Mutating a nanobody against a bacterial antibiotic biosynthesis monooxygenase

The surface that the nanobody covered on its target, a bacterial antibiotic biosynthesis monooxygenase, comprised a largely hydrophobic pocket between helices and strands, a helix bearing a lysine and a histidine, and a loop containing prolines, glycines and an arginine. All structures and binding effects here were model predictions, and experiments might show otherwise.

Target sequence: MDLRPVSKGIGIIILVIDGGAGQLPNVIGIGVEHMYVATNRIKVKKGFGKDMEELFRSRGEVAKEPGFIDFELWQQEGVDEHEEYLVVSRWESEEHHNQWTRSDSFKAAHSGPPTDYIMGRGEFSSYQIRLAYPAEK

Starting nanobody: QVQLQESGGGLVQPGGSLRLSCAASGFTISEYVMSWVRQAPGEGREWVSTIFPVDGDAYYADSVKGRFTIARDNVKNTLYLLMDSLKSDDTAVYYCARAENPWFPSYYWGQGTQVTVSS

Backbone model:
Amino acid sequence: MDLRPVSKGIGIIILVIDGGAGQLPNVIGIGVEHMYVATNRIKVKKGFGKDMEELFRSRGEVAKEPGFIDFELWQQEGVDEHEEYLVVSRWESEEHHNQWTRSDSFKAAHSGPPTDYIMGRGEFSSYQIRLAYPAEK
Amino acid sequence: QVQLQESGGGLVQPGGSLRLSCAASGFTISEYVMSWVRQAPGEGREWVSTIFPVDGDAYYADSVKGRFTIARDNVKNTLYLLMDSLKSDDTAVYYCARAENPWFPSYYWGQGTQVTVSS
Repeated sequence: MDLRPVSKGIGIIILVIDGGAGQLPNVIGIGVEHMYVATNRIKVKKGFGKDMEELFRSRGEVAKEPGFIDFELWQQEGVDEHEEYLVVSRWESEEHHNQWTRSDSFKAAHSGPPTDYIMGRGEFSSYQIRLAYPAEK
Repeated sequence: QVQLQESGGGLVQPGGSLRLSCAASGFTISEYVMSWVRQAPGEGREWVSTIFPVDGDAYYADSVKGRFTIARDNVKNTLYLLMDSLKSDDTAVYYCARAENPWFPSYYWGQGTQVTVSS
């Protein structure tokens, strides 16, 4: 079986090796306990959710940062008086996330007009992945 | 409880100087992206300056570069805006602002302090 890195951005390179009968090759690197997850909860004035989603489409520069894995924007269901989102970003480490917050691209993103449709305080949380259990397929 | 209280505004003649202060409580200012934003009558809010956590890198709007300086005093937990060579166009309410997320400029706002530059 060919071997290739499957979790190059996590700081662990684990080769997938085909096993014999009764053993299955594992996808290695998925759910690694060292991955750092940062979340930002954001409330948006009703009617401005699409504007905020479009703003995040323009954040492609973060994808060039060392140790960046991905981000997702989750819209909270069942909220009527405003729109509410969770920005979930995944990093190889907390150090990589912190390096992004010191980067020129991060600083440039904060050197412009305020986004007036954002309501209230944002909420930040951080996580380490302790267990990932992928579906069988 | 997060609070931001601006002070130091007032009436000044063109070419004059002022120092604005923003006393912060409920959080440590050196850990946050902190900004000054101003609003002239009938205008939208205009970004003025930002100071970043830890290293203290500072950025300025083109309209104020070379005239304004953002600074912080971590012991007093206070943000400053030192304004020199003031012009009538600098007349505005000045707000101290704490960034609320790392993705774009959205803020928790102070109450504002009025700066009036007139002859």

Residues were numbered sequentially along each chain, without an antibody numbering scheme. At the start, the binder's CDR3 placed W103 and F104 in the pocket, its CDR2 lay against target K107 and H110, and its framework met the loop. Each mutant was made from, and compared with, the best design so far, called the working design.

1. V54F enlarged a CDR2 valine that had no lasting contact with the target. With this mutation, the predicted hold of the binder was about unchanged, and valine stayed. The phenylalanine reached target R102, but this extra contact apparently added little.

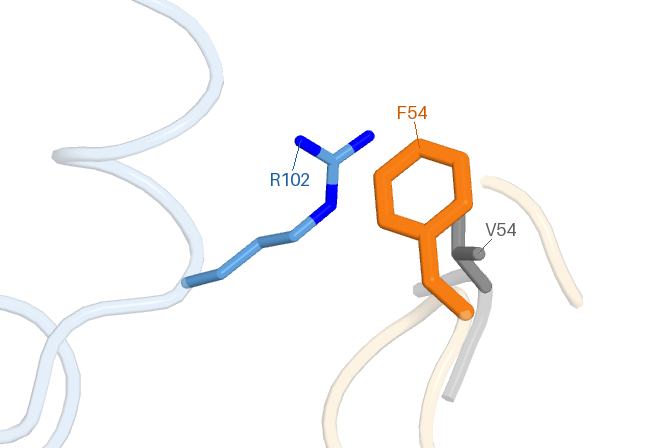
V54F beside target R102, with the old side chain gray, the new one orange and target residues blue. Throughout, dashed lines are the polar contacts of just the one model drawn; the text goes by what most predictions agree on, which may be fewer bonds.

2. E100D shortened a CDR3 glutamate that rested against target R121. On this prediction, the mutation made binding little different, and it was not kept. Aspartate still touched the arginine, while binder R98 no longer sat close to that like charge. Separating the two arginines was seemingly not enough to help.

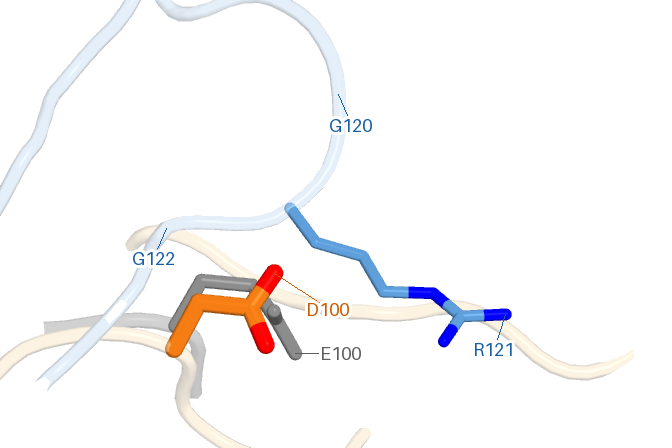
E100D with target G120, R121 and G122.

3. D55Q neutralized a CDR2 aspartate that formed a salt bridge with target K107. The computed result was weaker binding, so aspartate stayed. Glutamine found no steady partner, and binder T50 and F52 lost their contacts with target H110. The charge pair probably helped seat CDR2 against the helix.

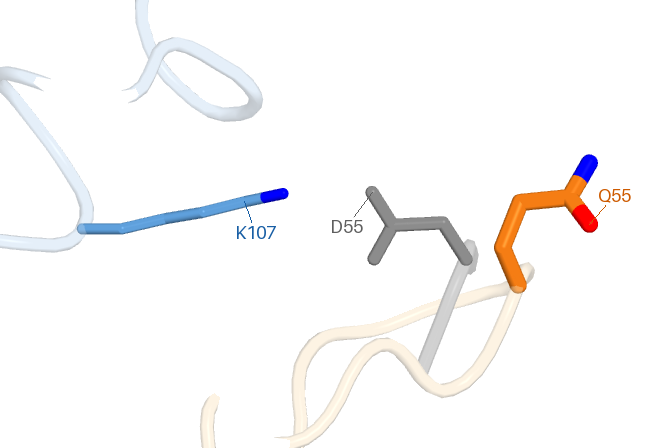
D55Q with target K107.

4. V33P altered a CDR1 valine lying against target F106 and H110. The mutant was predicted to be on par with the working design and was set aside. Proline made no consistent contact, and binder D57 came near the like charge of target D104. The valine's packing therefore seemed dispensable.

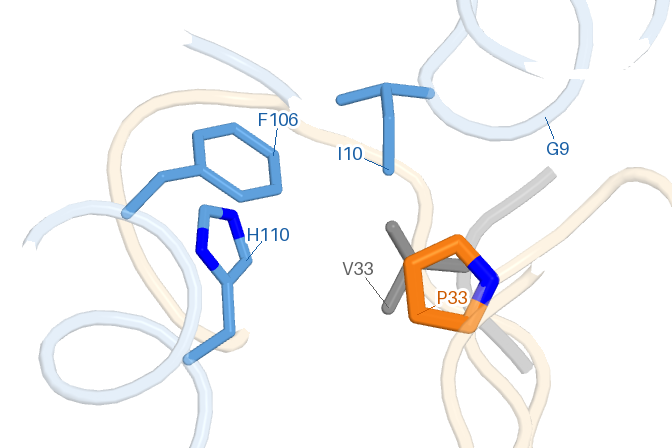
V33P with target G9, I10, F106 and H110.

5. F52Q replaced the CDR2 ring that lay across target F106, K107 and H110. The computed call was worse, and phenylalanine was retained. The mutant could not be placed reliably on the target, leaving no new contacts to interpret. A flexible amide was presumably a poor substitute for a broad aromatic face against the helix.

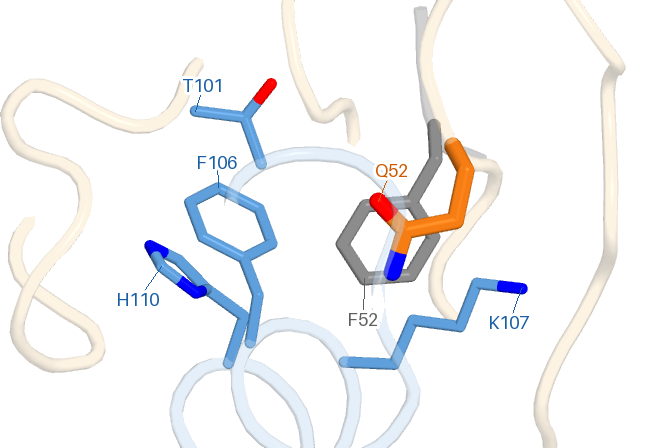
F52Q with target T101, F106, K107 and H110.

6. E100N put a neutral amide in place of the glutamate that touched target R121. With E100N, the modelled hold tightened, and this mutant became the working design. Asparagine kept that contact and hydrogen-bonded to the backbone of target G120, while binder R98 traded its like-charge approach to target R121 for a bond to that residue's backbone. Binder F104 exchanged target I42 for R59, and binder P105 reached target H110. Since the similarly sized aspartate had not helped, the amide's ability to donate a hydrogen bond probably mattered.

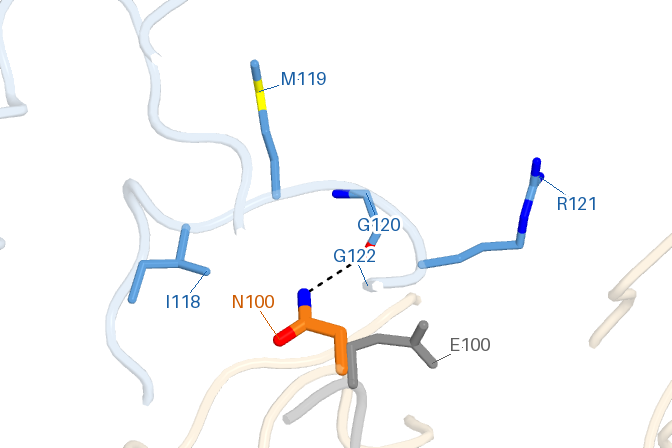
E100N beside the target loop from I118 to G122.

7. N101H placed a ring where a CDR3 asparagine touched target I42 in the working design. On this prediction, binding became much weaker, and the mutation was dropped. Histidine kept the contact and its backbone bonded to target H110, but the hydrogen bonds from binder R98 to target R121 and binder W103 to target N40 disappeared. The larger side chain may have pushed its CDR3 neighbours out of position.

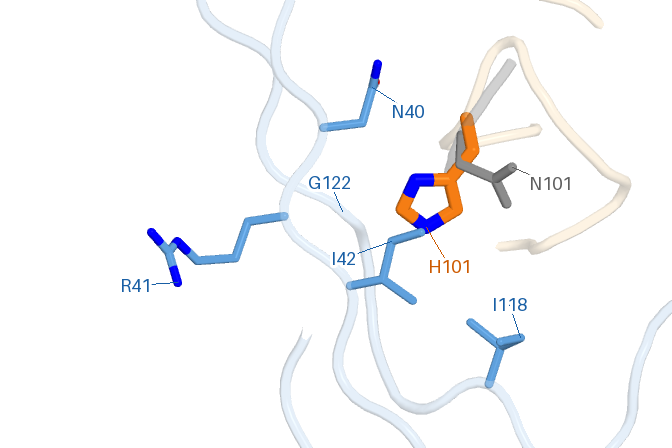
N101H with target N40, R41, I42, I118 and G122.

8. V33L, N100D and F104V came together. Binder V33 had touched target F106 and H110, binder N100 target G120 and R121, and binder F104 target L55, F56, R59 and I118. Much weaker binding was computed, and none was kept. Leucine touched only target H110, aspartate lost the bond to target G120, and valine fell short of target R59. Undoing the loop's hydrogen bonds plausibly contributed, although no single mutation could be blamed.

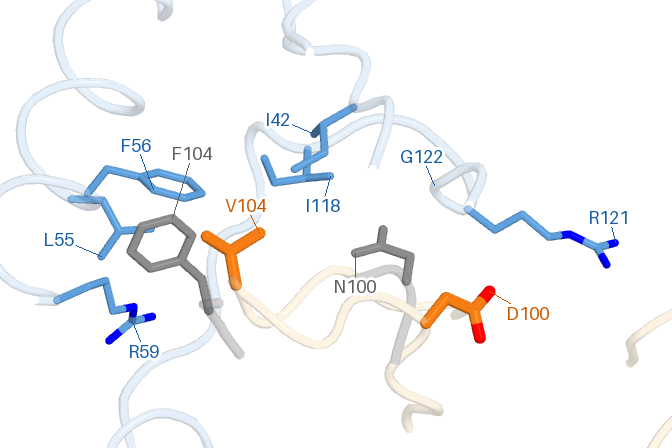
F104V and N100D with target I42, L55, F56, R59, I118 and R121.

9. Y107R swapped a CDR3 tyrosine resting on target P114 for arginine. It was predicted to be a far poorer binder than the working design, so tyrosine stayed. No dependable bound arrangement emerged. Aromatic rings stack well on proline, and losing that fit was one possible cause.

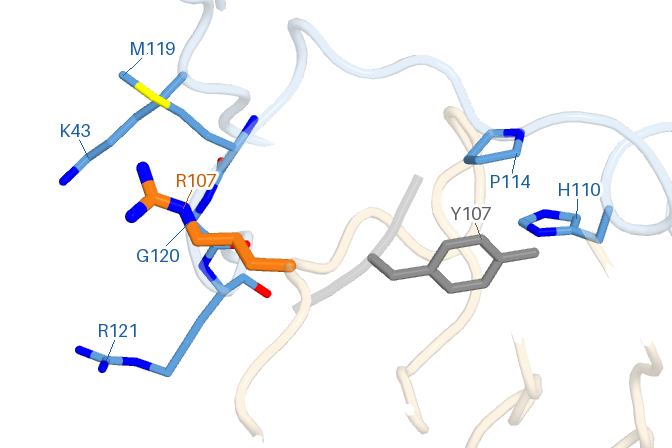
Y107R, laid onto the earlier design's pose, with target K43, H110, P114 and R121.

10. S106T added a methyl group to a CDR3 serine touching target I118. The computed call was far worse, and the working design stood. Threonine still met that isoleucine, but binder R98 and N100 lost contacts with target R121, and binder V33 left target H110. A branched side chain seemed to fit poorly in this arrangement of CDR3.

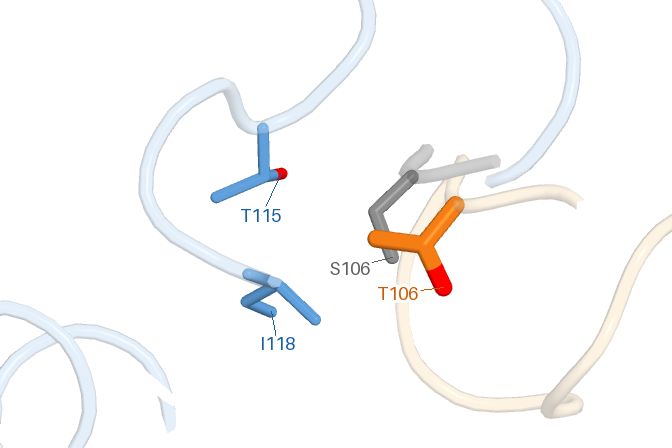
S106T with target T115 and I118.

11. Y108F removed the hydroxyl from a CDR3 tyrosine lying against target R121. With it gone, the expected hold was essentially unchanged, and the mutation was not carried forward. Phenylalanine made the same contact, suggesting that the ring did the work.

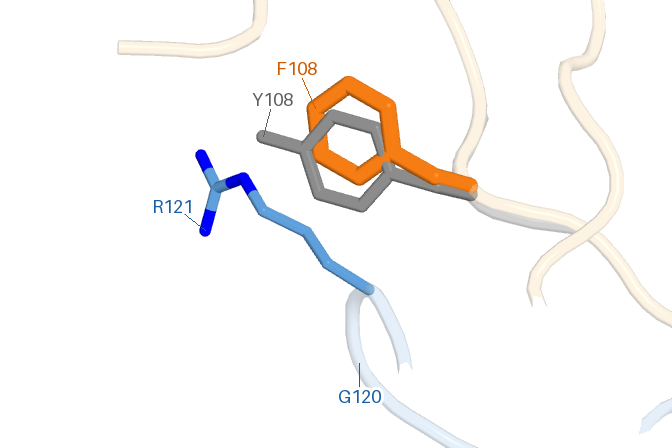
Y108F with target G120 and R121.

12. S106W put tryptophan in place of the serine beside target I118. On this prediction, the mutation made binding much weaker, and it was discarded. Tryptophan touched target I42 as well as I118, and binder R45 gained a salt bridge with target D116. As with threonine, however, binder R98 lost its bond to target R121 and binder V33 left target H110. The added bulk probably disturbed more than the new contacts repaid.

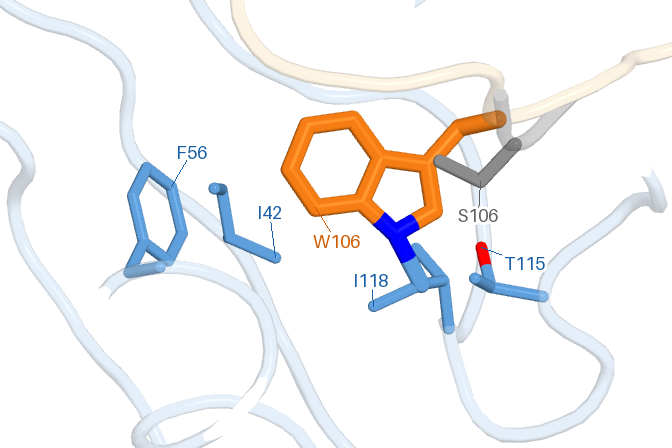
S106W with target I42, F56, T115 and I118.

13. F104D, P105T and Y108D were combined. Binder F104 had occupied the pocket, binder P105 had lain along target H110 and G112 to P114 with a backbone bond to target T115, and binder Y108 had touched target R121. Computed binding was far weaker, and all were dropped. In a shifted pose, the new residues bonded to target N40, T115 and R121 respectively, the last through a salt bridge. Putting a carboxylate in hydrophobic surroundings was a likely cost, though it was not tested alone.

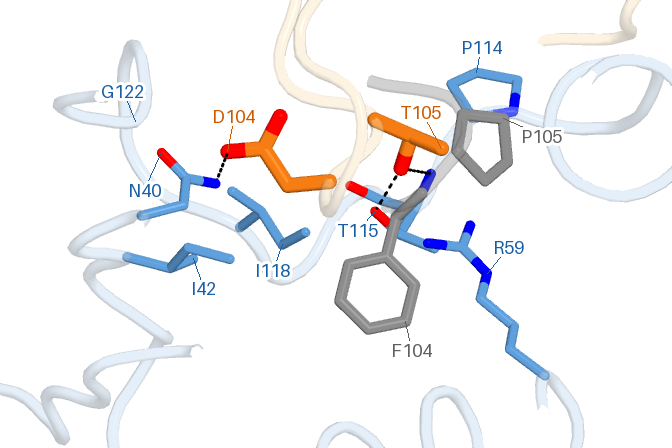
F104D and P105T, with the old binder laid onto the new pose, among target N40, I42, R59, P114, T115 and I118.

14. N100K replaced the asparagine that bonded to target G120 and touched target R121. The prediction was for a much poorer binder than the working design, so asparagine remained. Lysine only grazed target G122 and E123, and binder R98 and W103 lost their hydrogen bonds to target R121 and N40. A long, positive side chain was probably ill suited to a close backbone contact beside an arginine.

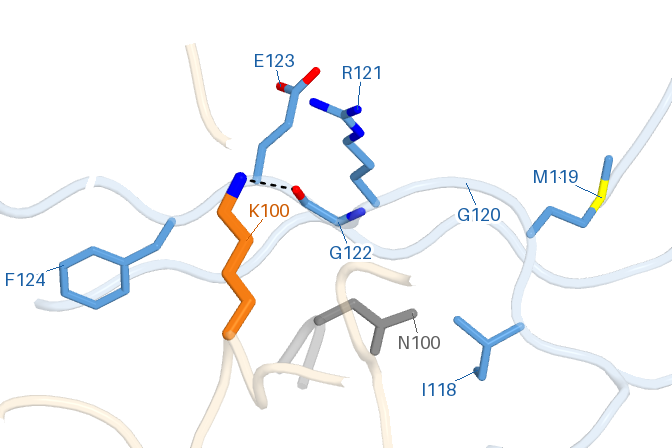
N100K beside target residues I118 to F124.

15. P102Q, F104P and S106T changed CDR3 together. Binder P102 had touched target N40, W100 and F106, with a backbone bond to target H110, while binder F104 had sat in the pocket and binder S106 against target I118. The computed call was better, and this became the working design. The pose shifted: glutamine kept the backbone bond and reached target F124, the new proline met target I42, M52 and I118 and bonded through its backbone to target N40, and threonine bonded to the backbone of target R121. The binder's framework also gained contacts with target P113 and P114. Because S106T alone had done so poorly, the gain probably depended on the reshaped CDR3 as a whole.

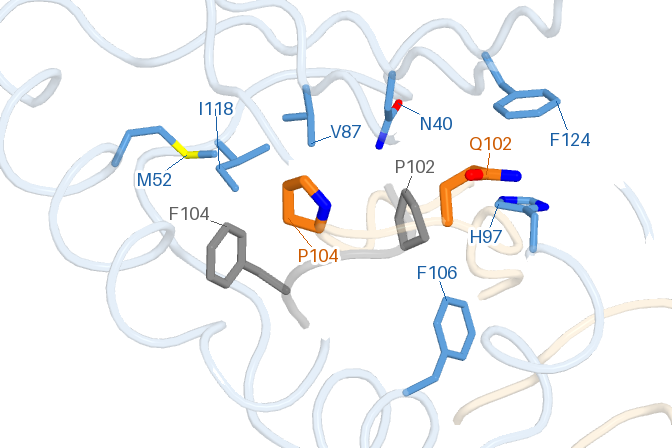
F104P and P102Q with target N40, M52, V87, H97, F106, I118 and F124.

16. Y59A, W103R and P104E were made at once. Binder Y59 had touched target K107, binder W103 had nestled among target M52, L55, F56, R59, F71, V87 and W100, and binder P104 had met target N40, I42, M52 and I118. With these mutations, the predicted hold loosened greatly, and none survived. The modelled complex was too uncertain to supply contacts. Charged residues in the hydrophobic pocket were a plausible cause, but their effect could not be separated from the loss of the tyrosine.

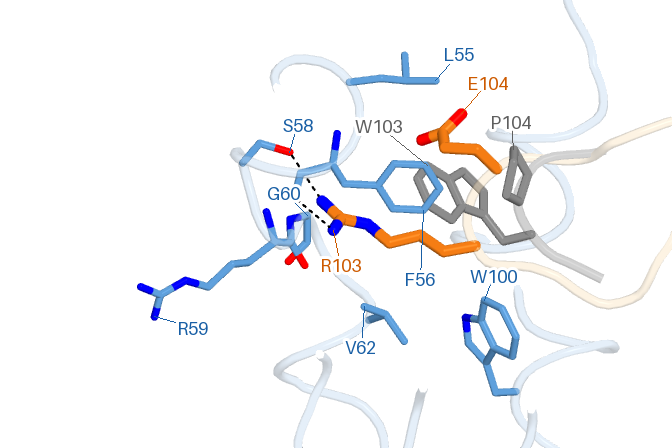
W103R and P104E with target L55, F56, R59, V62 and W100.

17. A99L enlarged a CDR3 alanine that only brushed target H110. On this prediction, the mutation made binding stronger, and it joined the working design. Leucine settled against the histidine, with no contact changes elsewhere. It probably filled spare room without displacing its neighbours.

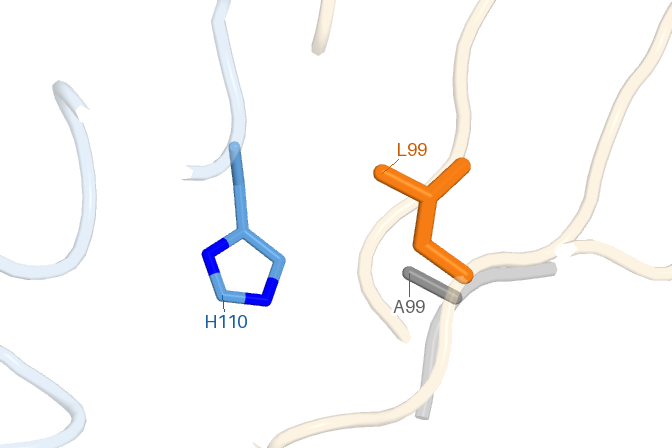
A99L with target H110.

18. I29F changed a CDR1 isoleucine that made no regular contact with the target. Computed binding was about unaltered, and isoleucine stayed. Phenylalanine also found no partner, which probably explained the indifference. Elsewhere, binder N100 gained a bond to the backbone of target R121, while binder V33 lost touch with target H110.

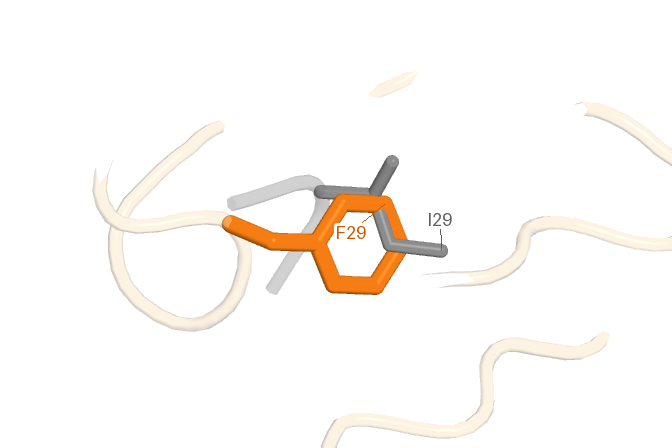
I29F, with no target residue near enough to be drawn.

The best design overall was mutant 17, which carried A99L, E100N, P102Q, F104P and S106T. It was predicted to bind far better than the starting nanobody, and its interface was modelled with confidence.

Final nanobody: QVQLQESGGGLVQPGGSLRLSCAASGFTISEYVMSWVRQAPGEGREWVSTIFPVDGDAYYADSVKGRFTIARDNVKNTLYLLMDSLKSDDTAVYYCARLNNQWPPTYYWGQGTQVTVSS

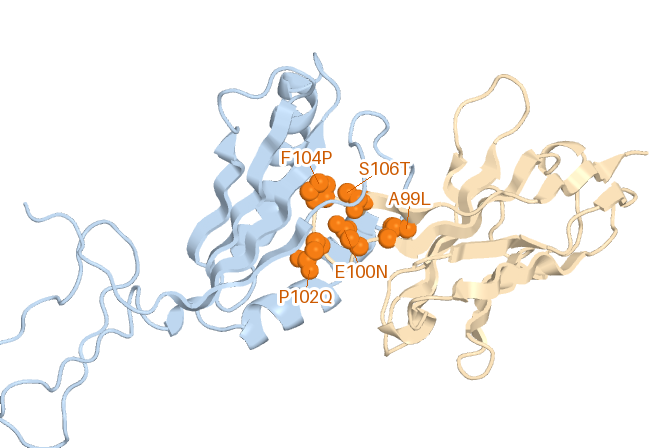
The whole final complex, with the target pale blue, the binder pale orange and the side chains that differ from the start as orange spheres.

Against this target, the predictions favored nonpolar residues in the pocket. Binder W103 sat there in every working design, although it was never mutated alone, with phenylalanine or, in the reshaped CDR3, proline beside it at 104. Along the helix, they favored an acid at binder position 55 for target K107, an aromatic ring at 52, and leucine at 99 against target H110. Along the loop, they favored asparagine at binder position 100 over an acid or lysine, and tyrosine at 107 on target P114, while either tyrosine or phenylalanine served at 108.

The predictions argued against charges at binder positions 103 and 104, on the evidence of combined mutations only, and against arginine at 107 or extra bulk introduced alone at 101 or 106. Threonine at 106 was favored only together with binder Q102 and P104. Single changes at binder positions 29, 33 and 54 mattered little, and a new contact by itself was no assurance of better predicted binding.